# Designing a nanobody against the copper chaperone PCu(A)C

The target is PCu(A)C, a copper chaperone from Simiduia; the sequence used may represent one domain of the protein. The binding site is a surface of β-strands and adjoining loops, where methionines, histidines and phenylalanines lie beside charged side chains. The binder is a 126-residue nanobody. All structures and binding effects described here are computed, not measured.

Target sequence: MILRSGLLLGLLWSSWLSAEMLVSDAWARESVPGTNTSALFATIENTERKATQLVAVVVDGVDKAELHAHNEEGGMMRMRRVTGVSVAGRSSVTLAPGGYHVMLFQLRQPLKAGTELPVEFKFSNGEKVKAVARVLSPADAMPHHNH

Starting nanobody: QVQLQESGGGLVQAGGSLRLSCAASGNLFGIILMGWYRQAPGKERELVASIAFFGPTNYADSVKGRFTISRDNAKNTVYLQMNSLKPEDTAVYYCAAARAKDGELDWQKESSYDYWGQGTQVTVSS

In silico complex, binder last:
């Protein structure tokens, strides 16, 4: 007498992880006294297979945030607004002082070291990523390159 | 609206050092770039060094390794430390500043700079 309890579960439940954009290490420069401008930096990771673009950044207390590029090409240093920052699939881009970065214009209040900024990063695929940027002093924000 | 006051020029022997200062005052909203230009007799004004408020710097090839630009944000002052001075460094040195622009900002292009100091003479004797 053969007892066989065979339950054949014929379905692979493929829990496809949702493709997502990730933001880490967000920080902003402490503002210069008497000015209303600063800069914001972060690392952006694309865990998706398809490339996408960072197209906008929204920062509490800042009236205008713009994506900029800072390049040396043919011995000419340039800084210009860009409409997006491409992030290849399965790759990352670091927004940094010597490269792509976010210019913060028309600060409503000075940015003080040790405080935090709520930030939203908007992507061309419709994704939005919230982060908190730390405000760093020049000494704490100094990169170990570009001097 | 923006005033730039240079100081620290003078006469120095070749191999010597000077430190130039540029104090900025007035309405500094939107100022993102400051720098030093120089003009020798009979020559066009040329970039020496520039610095963005968020750190990046640029140098003319002729001064790399000898000159250092720096910024004291608390004083709104930019410095040019000039070491190993040569007779070819003899010029009037001008401080310049640029506001953010909607288009491209070329750090080497004189027309990118909106404000200029009156200049300070640096003379390097042999």
């Amino acid at each position: 007498m053969i007892l066989r309890s065979g339950l054949l579960l014929g379905l692979l439940w493929s829990s496809w992880l949702s493709a997502e954009m990730l933001v880490s290490d967000a920080w902003a420069r402490e503002s210069v006294p008497g000015t209303n401008t600063s800069a914001l930096f972060a690392t952006i990771e694309n865990t998706e297979r398809k490339a996408t673009q960072l197209v906008a950044v929204v920062v509490d207390g800042v009236d205008k945030a713009e994506l900029h590029a800072h390049n040396e090409e043919g011995g000419m240093m340039r800084m210009r607004r860009v409409t997006g920052v491409s992030v290849a699939g399965r790759s990352s881009v670091t927004l940094a002082p010597g490269g792509y970065h976010v210019m913060l214009f028309q600060l409503r209040q000075p940015l003080k070291a040790g405080t935090e900024l709520p930030v939203e990063f908007k992507f061309s695929n419709g994704e939005k990523v919230k982060a908190v940027a730390r405000v760093l002093s020049p000494a704490d924000a100094m990169p170990h390159h570009n001097h | 609206q923006v005033q730039l006051q240079e100081s620290g020029g003078g006469l120095v022997q070749a191999g010597g050092s000077l430190r130039l200062s540029c104090a900025a005052s007035g309405n500094l909203f939107g100022i993102i770039l400051m720098g030093w230009y120089r003009q020798a007799p009979g020559k066009e004004r040329e970039l020496v060094a520039s610095i963005a408020f968020f750190g990046p710097t640029n140098y003319a090839d002729s001064v790399k390794g000898r000159f250092t630009i720096s910024r004291d944000n608390a004083k709104n002052t930019v410095y040019l430390q000039m070491n190993s001075l040569k007779p070819e460094d003899t010029a009037v040195y001008y401080c310049a500043a640029a506001r953010a622009k909607d288009g491209e900002l070329d750090w080497q292009k004189e027309s990118s700079y909106d404000y200029w100091g009156q200049g300070t003479q640096v003379t390097v004797s042999s």

Numbering runs sequentially along each chain and follows no antibody scheme. Initially, the nanobody's CDR1 meets the target loop at Gly34–Asn36, CDR2 presents two phenylalanines to the strands, and CDR3 runs alongside target Met77–Arg80. All substitutions are in the nanobody. Each variant is made from, and compared with, the incumbent: the best design so far.

## Gly103Tyr/Trp107Met

Under Gly103Tyr/Trp107Met, the interface is predicted to become weaker. In CDR3, Gly103 grazes target Met79–Arg81, while Trp107 packs against His70 and Met77 and pairs its backbone with Met77. The variant has no reliable pose, so neither the added ring nor the lost one can be singled out.

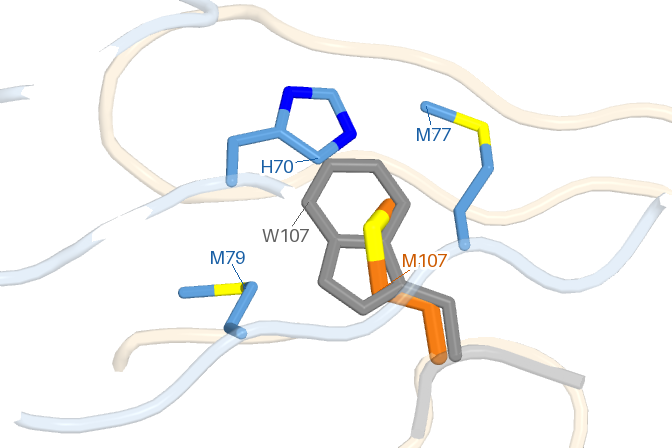
Trp107Met near target His70, Met77 and Met79, with the old side chain gray, the new one orange and target residues blue. Here and below, any dashes link polar atoms that lie close in one sampled model; only those that persist from model to model count as bonds in the text.

## Phe29Tyr/Asp106Gly

Phe29Tyr/Asp106Gly is predicted to strongly disfavor complex formation. Phe29 of CDR1 rests on target Gly34–Asn36, and Asp106 of CDR3 brushes Met76–Arg78. Glycine might loosen CDR3, but the modelled placement is too uncertain to supply an explanation.

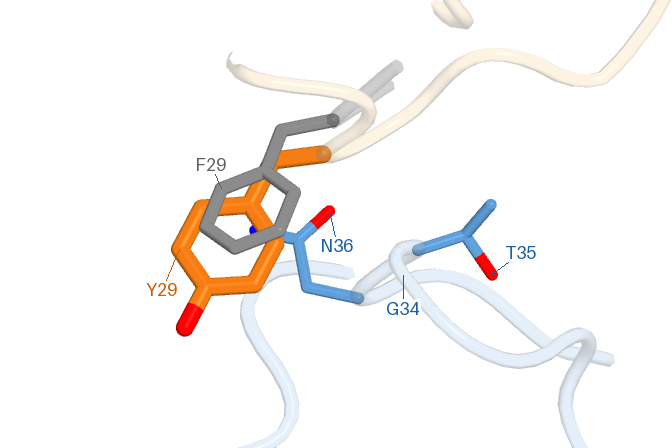
Phe29Tyr beside target Gly34, Thr35 and Asn36.

## Asn58Pro/Asp102Glu

According to the model, Asn58Pro/Asp102Glu likely has little effect on binding. Proline preserves the CDR2 contact with target Met77. In CDR3, the longer Glu102 reaches target Lys64 to form a salt bridge but remains near the like-charged Glu66. Meanwhile, nanobody Phe53 loses some packing and Phe54 its hydrogen bond to target Arg29, so gains and losses may cancel.

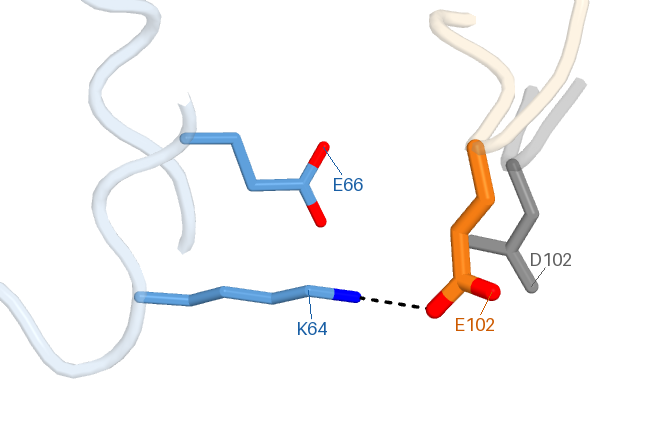
Asp102Glu with target Lys64 and Glu66.

## Phe29Asn

Against the incumbent, Phe29Asn is predicted to win on affinity. Asparagine gives up the ring's contact with target Gly34, keeps Thr35 and Asn36, and hydrogen-bonds to the Asn36 backbone. Although neighboring Gly30 loses its own bond to Asn36, a small amide seems to suit this polar loop better than a phenyl ring. This variant becomes the incumbent.

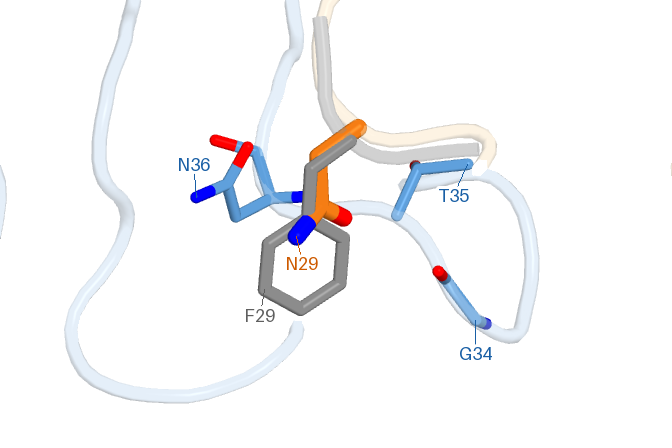
Phe29Asn against target Gly34, Thr35 and Asn36.

## Asp102Asn/Gly103Ser

With Asp102Asn/Gly103Ser, the modelled interface weakens. Asn102 removes the like-charge pairing with target Glu66 but makes only glancing contacts, and Ser103 merely brushes Met79. Losing glycine's backbone freedom could be costly, though the pair does not isolate that effect.

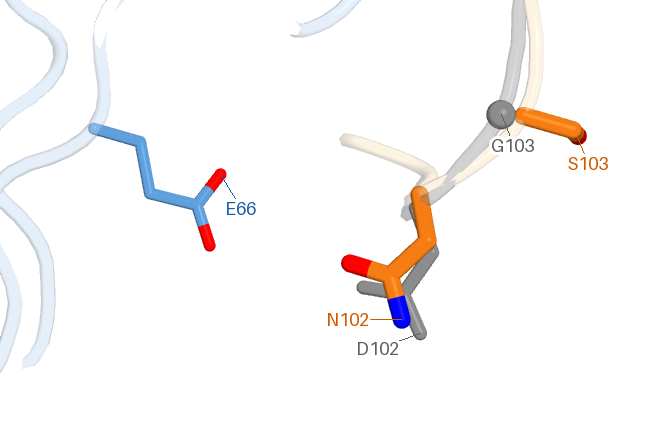
Asp102Asn/Gly103Ser near target Glu66.

## Gly55Phe/Glu104Gly

Gly55Phe/Glu104Gly heavily disfavors the predicted complex. In CDR2, Gly55 scarcely meets target Arg29, whereas Phe55 packs on Met79, Gly98 and His101; adjacent Phe54, however, loses its Arg29 hydrogen bond and Pro97 contact. In CDR3, removing the Glu104 side chain sacrifices a salt bridge to target Arg78 and packing on Arg80. Both changes may contribute.

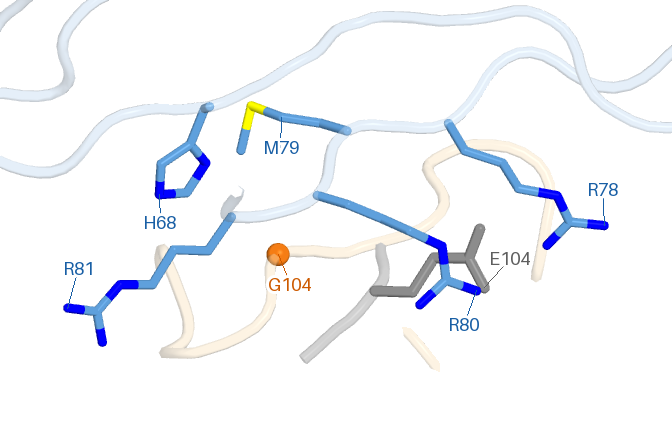
Glu104Gly with target His68 and Arg78–Arg81.

## Asp102His

The model suggests that Asp102His diminishes binding. Histidine replaces the like-charge pairing with a hydrogen bond to target Glu66, an apparent improvement in chemistry. The contacts do not explain the result.

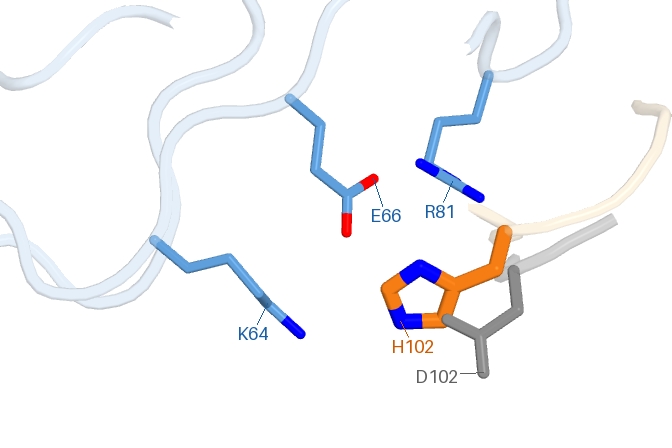
Asp102His among target Lys64, Glu66 and Arg81.

## Leu28Ile/Asp106Glu

Leu28Ile/Asp106Glu roughly ties with the incumbent on predicted affinity. Ile28 in CDR1 packs on target Thr35, which leucine only grazes. Asp106 forms a salt bridge with target Arg78 in the incumbent; Glu106 preserves it and adds packing on Met76 and Arg78. These conservative changes are tolerated but not retained.

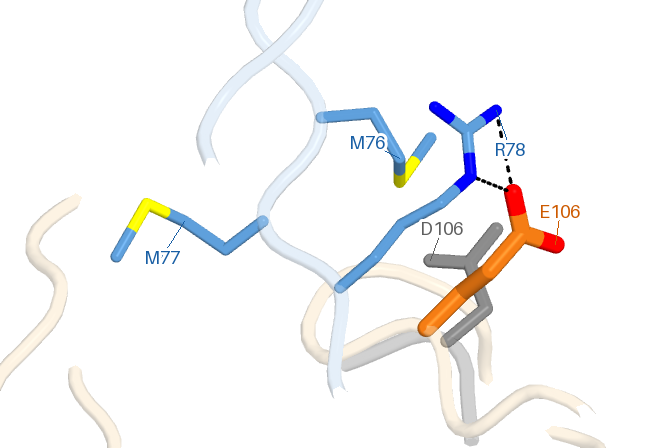
Asp106Glu alongside target Met76, Met77 and Arg78.

## Phe53Met/Phe54Met

Under Phe53Met/Phe54Met, a weaker interface is expected. Met53 keeps target Thr37 and Ser38 but loses Val32, Ala39 and Met103. Met54 keeps the Arg29 hydrogen bond and His101 contact and gains Met103, but loses Ala39, Phe41, Met79 and Pro97. Flexible chains apparently cover this largely hydrophobic patch less well than broad, rigid rings.

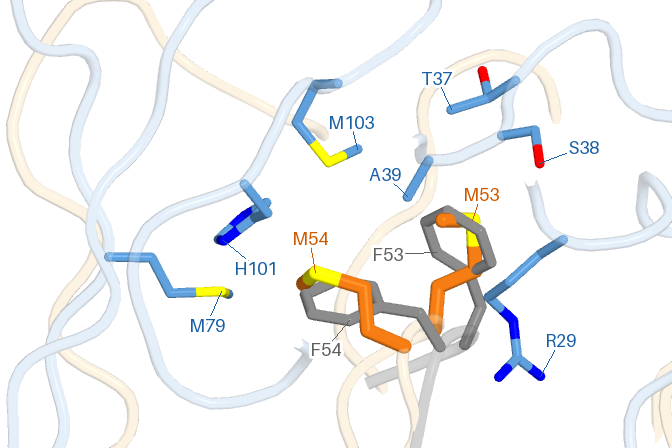
Phe53Met/Phe54Met facing target Arg29, Thr37–Ala39, Met79, His101 and Met103.

## Leu28Tyr/Pro56Tyr

Leu28Tyr/Pro56Tyr is computed to make complex formation far less favorable. Leu28 is peripheral, but Pro56 of CDR2 sits against target His70 and Pro97. Tyrosine may crowd that spot or alter the turn; with no dependable pose, this remains conjecture.

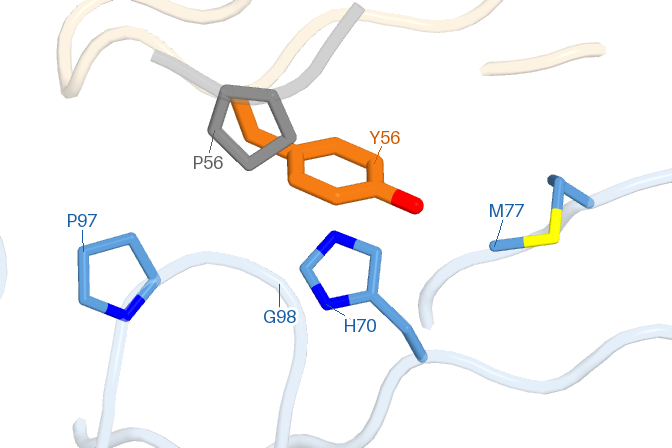
Pro56Tyr near target His70, Met77, Pro97 and Gly98.

## Leu28Thr/Phe53Pro

By the model's account, Leu28Thr/Phe53Pro greatly diminishes binding. The variant cannot be placed with confidence. Leu28 only brushes target Thr35, whereas Phe53 spans Val32, Thr37–Ala39 and Met103. Proline, which removes the aromatic ring and constrains the backbone, is therefore the likelier cause.

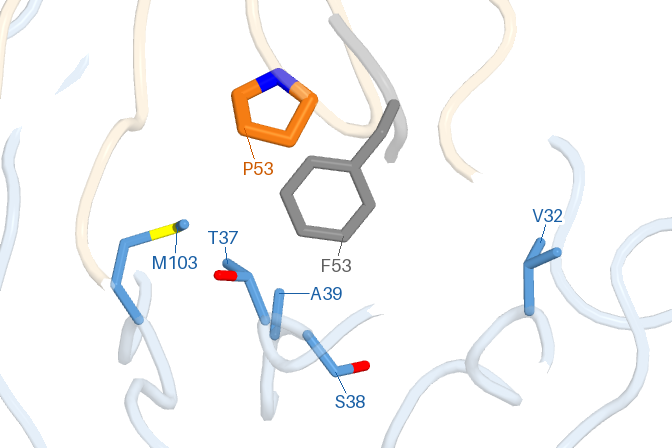
Phe53Pro by target Val32, Thr37–Ala39 and Met103.

## Gly55Ile

Against the incumbent, Gly55Ile loses on predicted affinity. Isoleucine gains packing on target His70, but Phe54 loses its Pro97 contact, and the Arg29 hydrogen bond shifts to Phe53. Nanobody Ile32 also leaves target Met79. As with Phe55, a bulky side chain here appears to unsettle its neighbors.

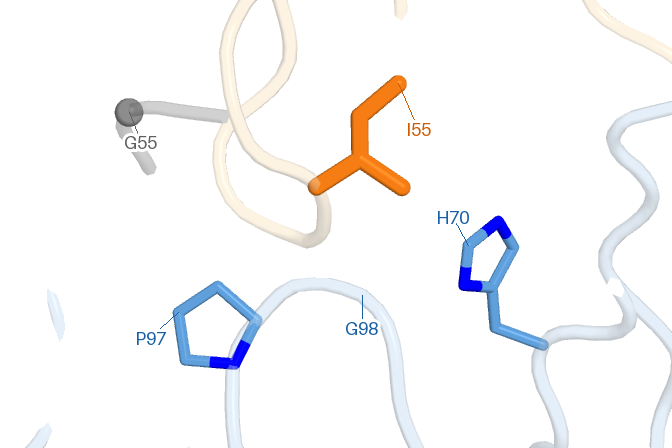
Gly55Ile near target His70, Pro97 and Gly98, with the old binder laid onto the new pose.

## Asn29Thr/Glu104Asp

Asn29Thr/Glu104Asp is expected to weaken the interface. Thr29 loses the hydrogen bond to target Asn36 and the packing on Thr35. Asp104 retains the Arg78 salt bridge and Arg80 contact, though it no longer packs on Arg78. The larger loss of contact is in CDR1, but either shortening could matter.

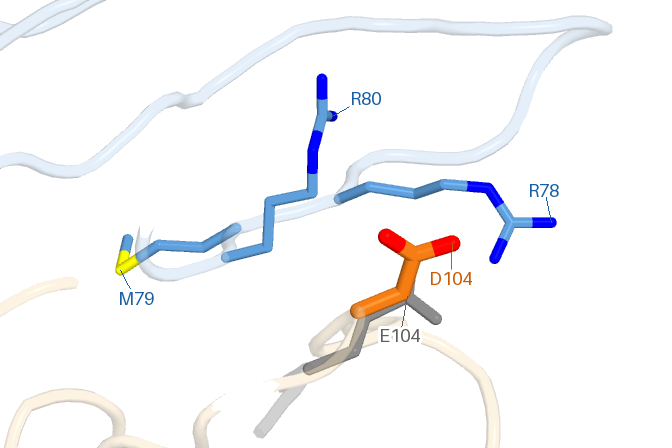
Glu104Asp beside target Arg78, Met79 and Arg80.

## Leu28Thr/Asn58Val

Leu28Thr/Asn58Val leaves predicted complex formation about unchanged. Thr28, like leucine, only skims the target loop, and Val58 maintains the Met77 contact. Elsewhere, the framework hydrogen bond from Asn76 to target Pro33 disappears, as do the Ile32 contact with Met79 and Asp102's proximity to Glu66. Tolerance of Thr28 here further implicates Pro53 in the earlier pair.

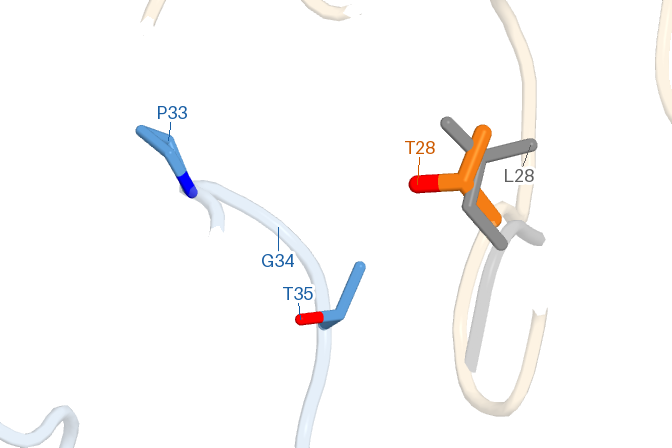
Leu28Thr next to target Pro33, Gly34 and Thr35.

## Ala100Tyr/Asp106Tyr

According to the model, Ala100Tyr/Asp106Tyr likely enhances binding. Ala100 in CDR3 contacts only target Phe105; tyrosine also packs on His68 and hydrogen-bonds to Glu66, matching a site that is both aromatic and polar. Tyr106 trades the Arg78 salt bridge for packing on Met76 and Arg78, and nanobody Lys109 gains contact with Met76. Neither tyrosine is tested alone, and both enter the new incumbent.

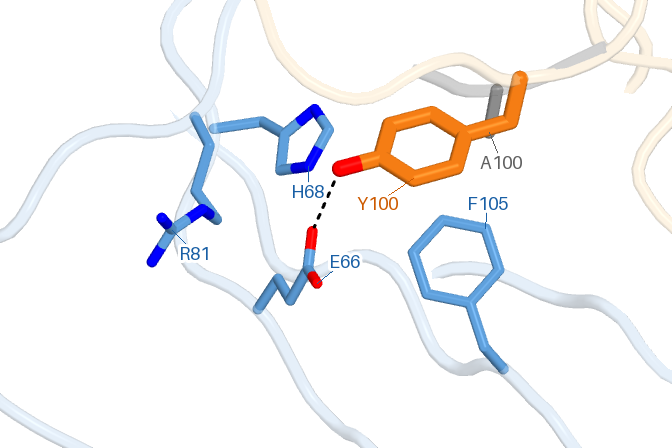
Ala100Tyr with target Glu66, His68, Arg81 and Phe105.

## Asn29Tyr/Lys109Phe

Asn29Tyr/Lys109Phe falls behind the incumbent in predicted affinity. Tyr29 covers target Gly34–Asn36 but forfeits asparagine's hydrogen bond, while Gly30 regains its own. Phe109 in CDR3 packs on target Met76, as lysine does. The result fits a preference for asparagine at position 29, although Phe109 may share responsibility.

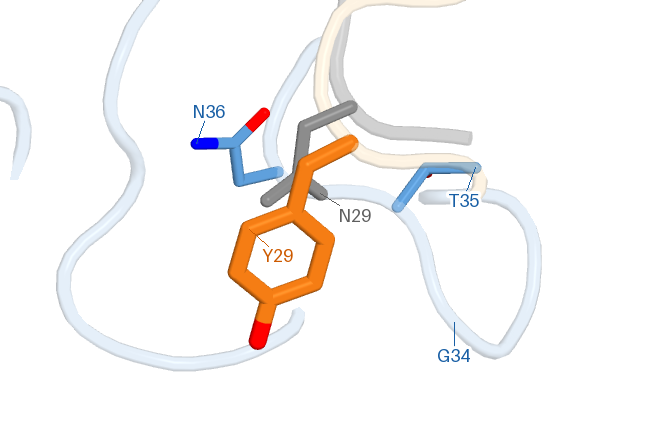
Asn29Tyr against target Gly34, Thr35 and Asn36.

## Asn58Tyr/Gln108Asn

Under Asn58Tyr/Gln108Asn, the interface is predicted to become stronger. Tyr58 still packs on target Met77, perhaps benefiting from a ring against the sulfur-containing side chain. In CDR3, Asn108 preserves glutamine's hydrogen bonds to the Gly75 and Met77 backbones and its Met76 contact, but loses packing on Met77. The contacts alone do not account for the gain. Both substitutions are retained.

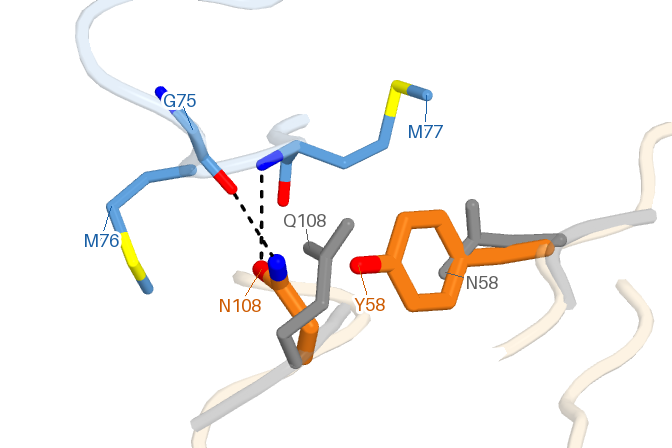
Asn58Tyr/Gln108Asn beside target Gly75, Met76 and Met77.

## The resulting design

The best design is Phe29Asn/Asn58Tyr/Ala100Tyr/Asp106Tyr/Gln108Asn. Its predicted binding is far better than that of the starting nanobody, and its interface is modelled with confidence.

Final nanobody: QVQLQESGGGLVQAGGSLRLSCAASGNLNGIILMGWYRQAPGKERELVASIAFFGPTYYADSVKGRFTISRDNAKNTVYLQMNSLKPEDTAVYYCAAARYKDGELYWNKESSYDYWGQGTQVTVSS

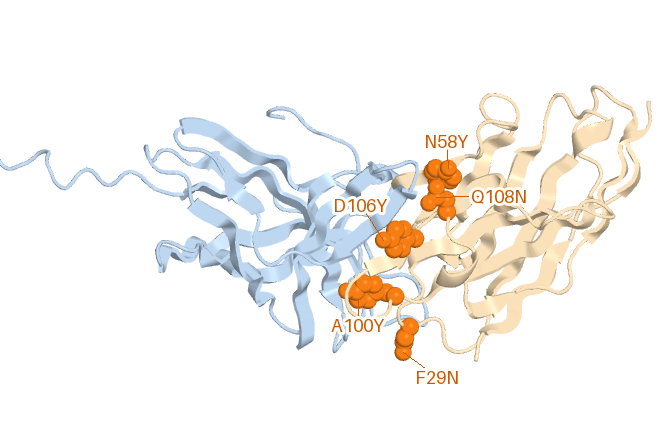
The final complex, with the target pale blue, the binder pale orange and side chains that differ from the start as orange spheres.

## What the predictions favor

The predictions favor aromatic rings at nanobody positions 53 and 54, covering the target patch around Ala39, Phe41, Met79 and Met103, followed by Gly55 and Pro56. At position 29 they favor a small amide that reaches the target Asn36 backbone.

In CDR3, the favored design pairs the backbones of Leu105 and Trp107 with target Met79 and Met77, and keeps an acid at 104 against Arg78. Tyrosines at 100 and 106 help as a pair, covering target Glu66, His68 and Phe105, and Met76 and Arg78, respectively. Tyr58 on target Met77 and Asn108 against the nearby backbone are likewise supported only together.

The models argue against bulk at 55, methionines replacing both CDR2 rings, and probably proline at 53. Position 28 tolerates isoleucine or threonine. Neither variant that removes the acid at 102 improves predicted binding, despite nearby target Glu66, so an apparent charge mismatch is not sufficient reason to replace it.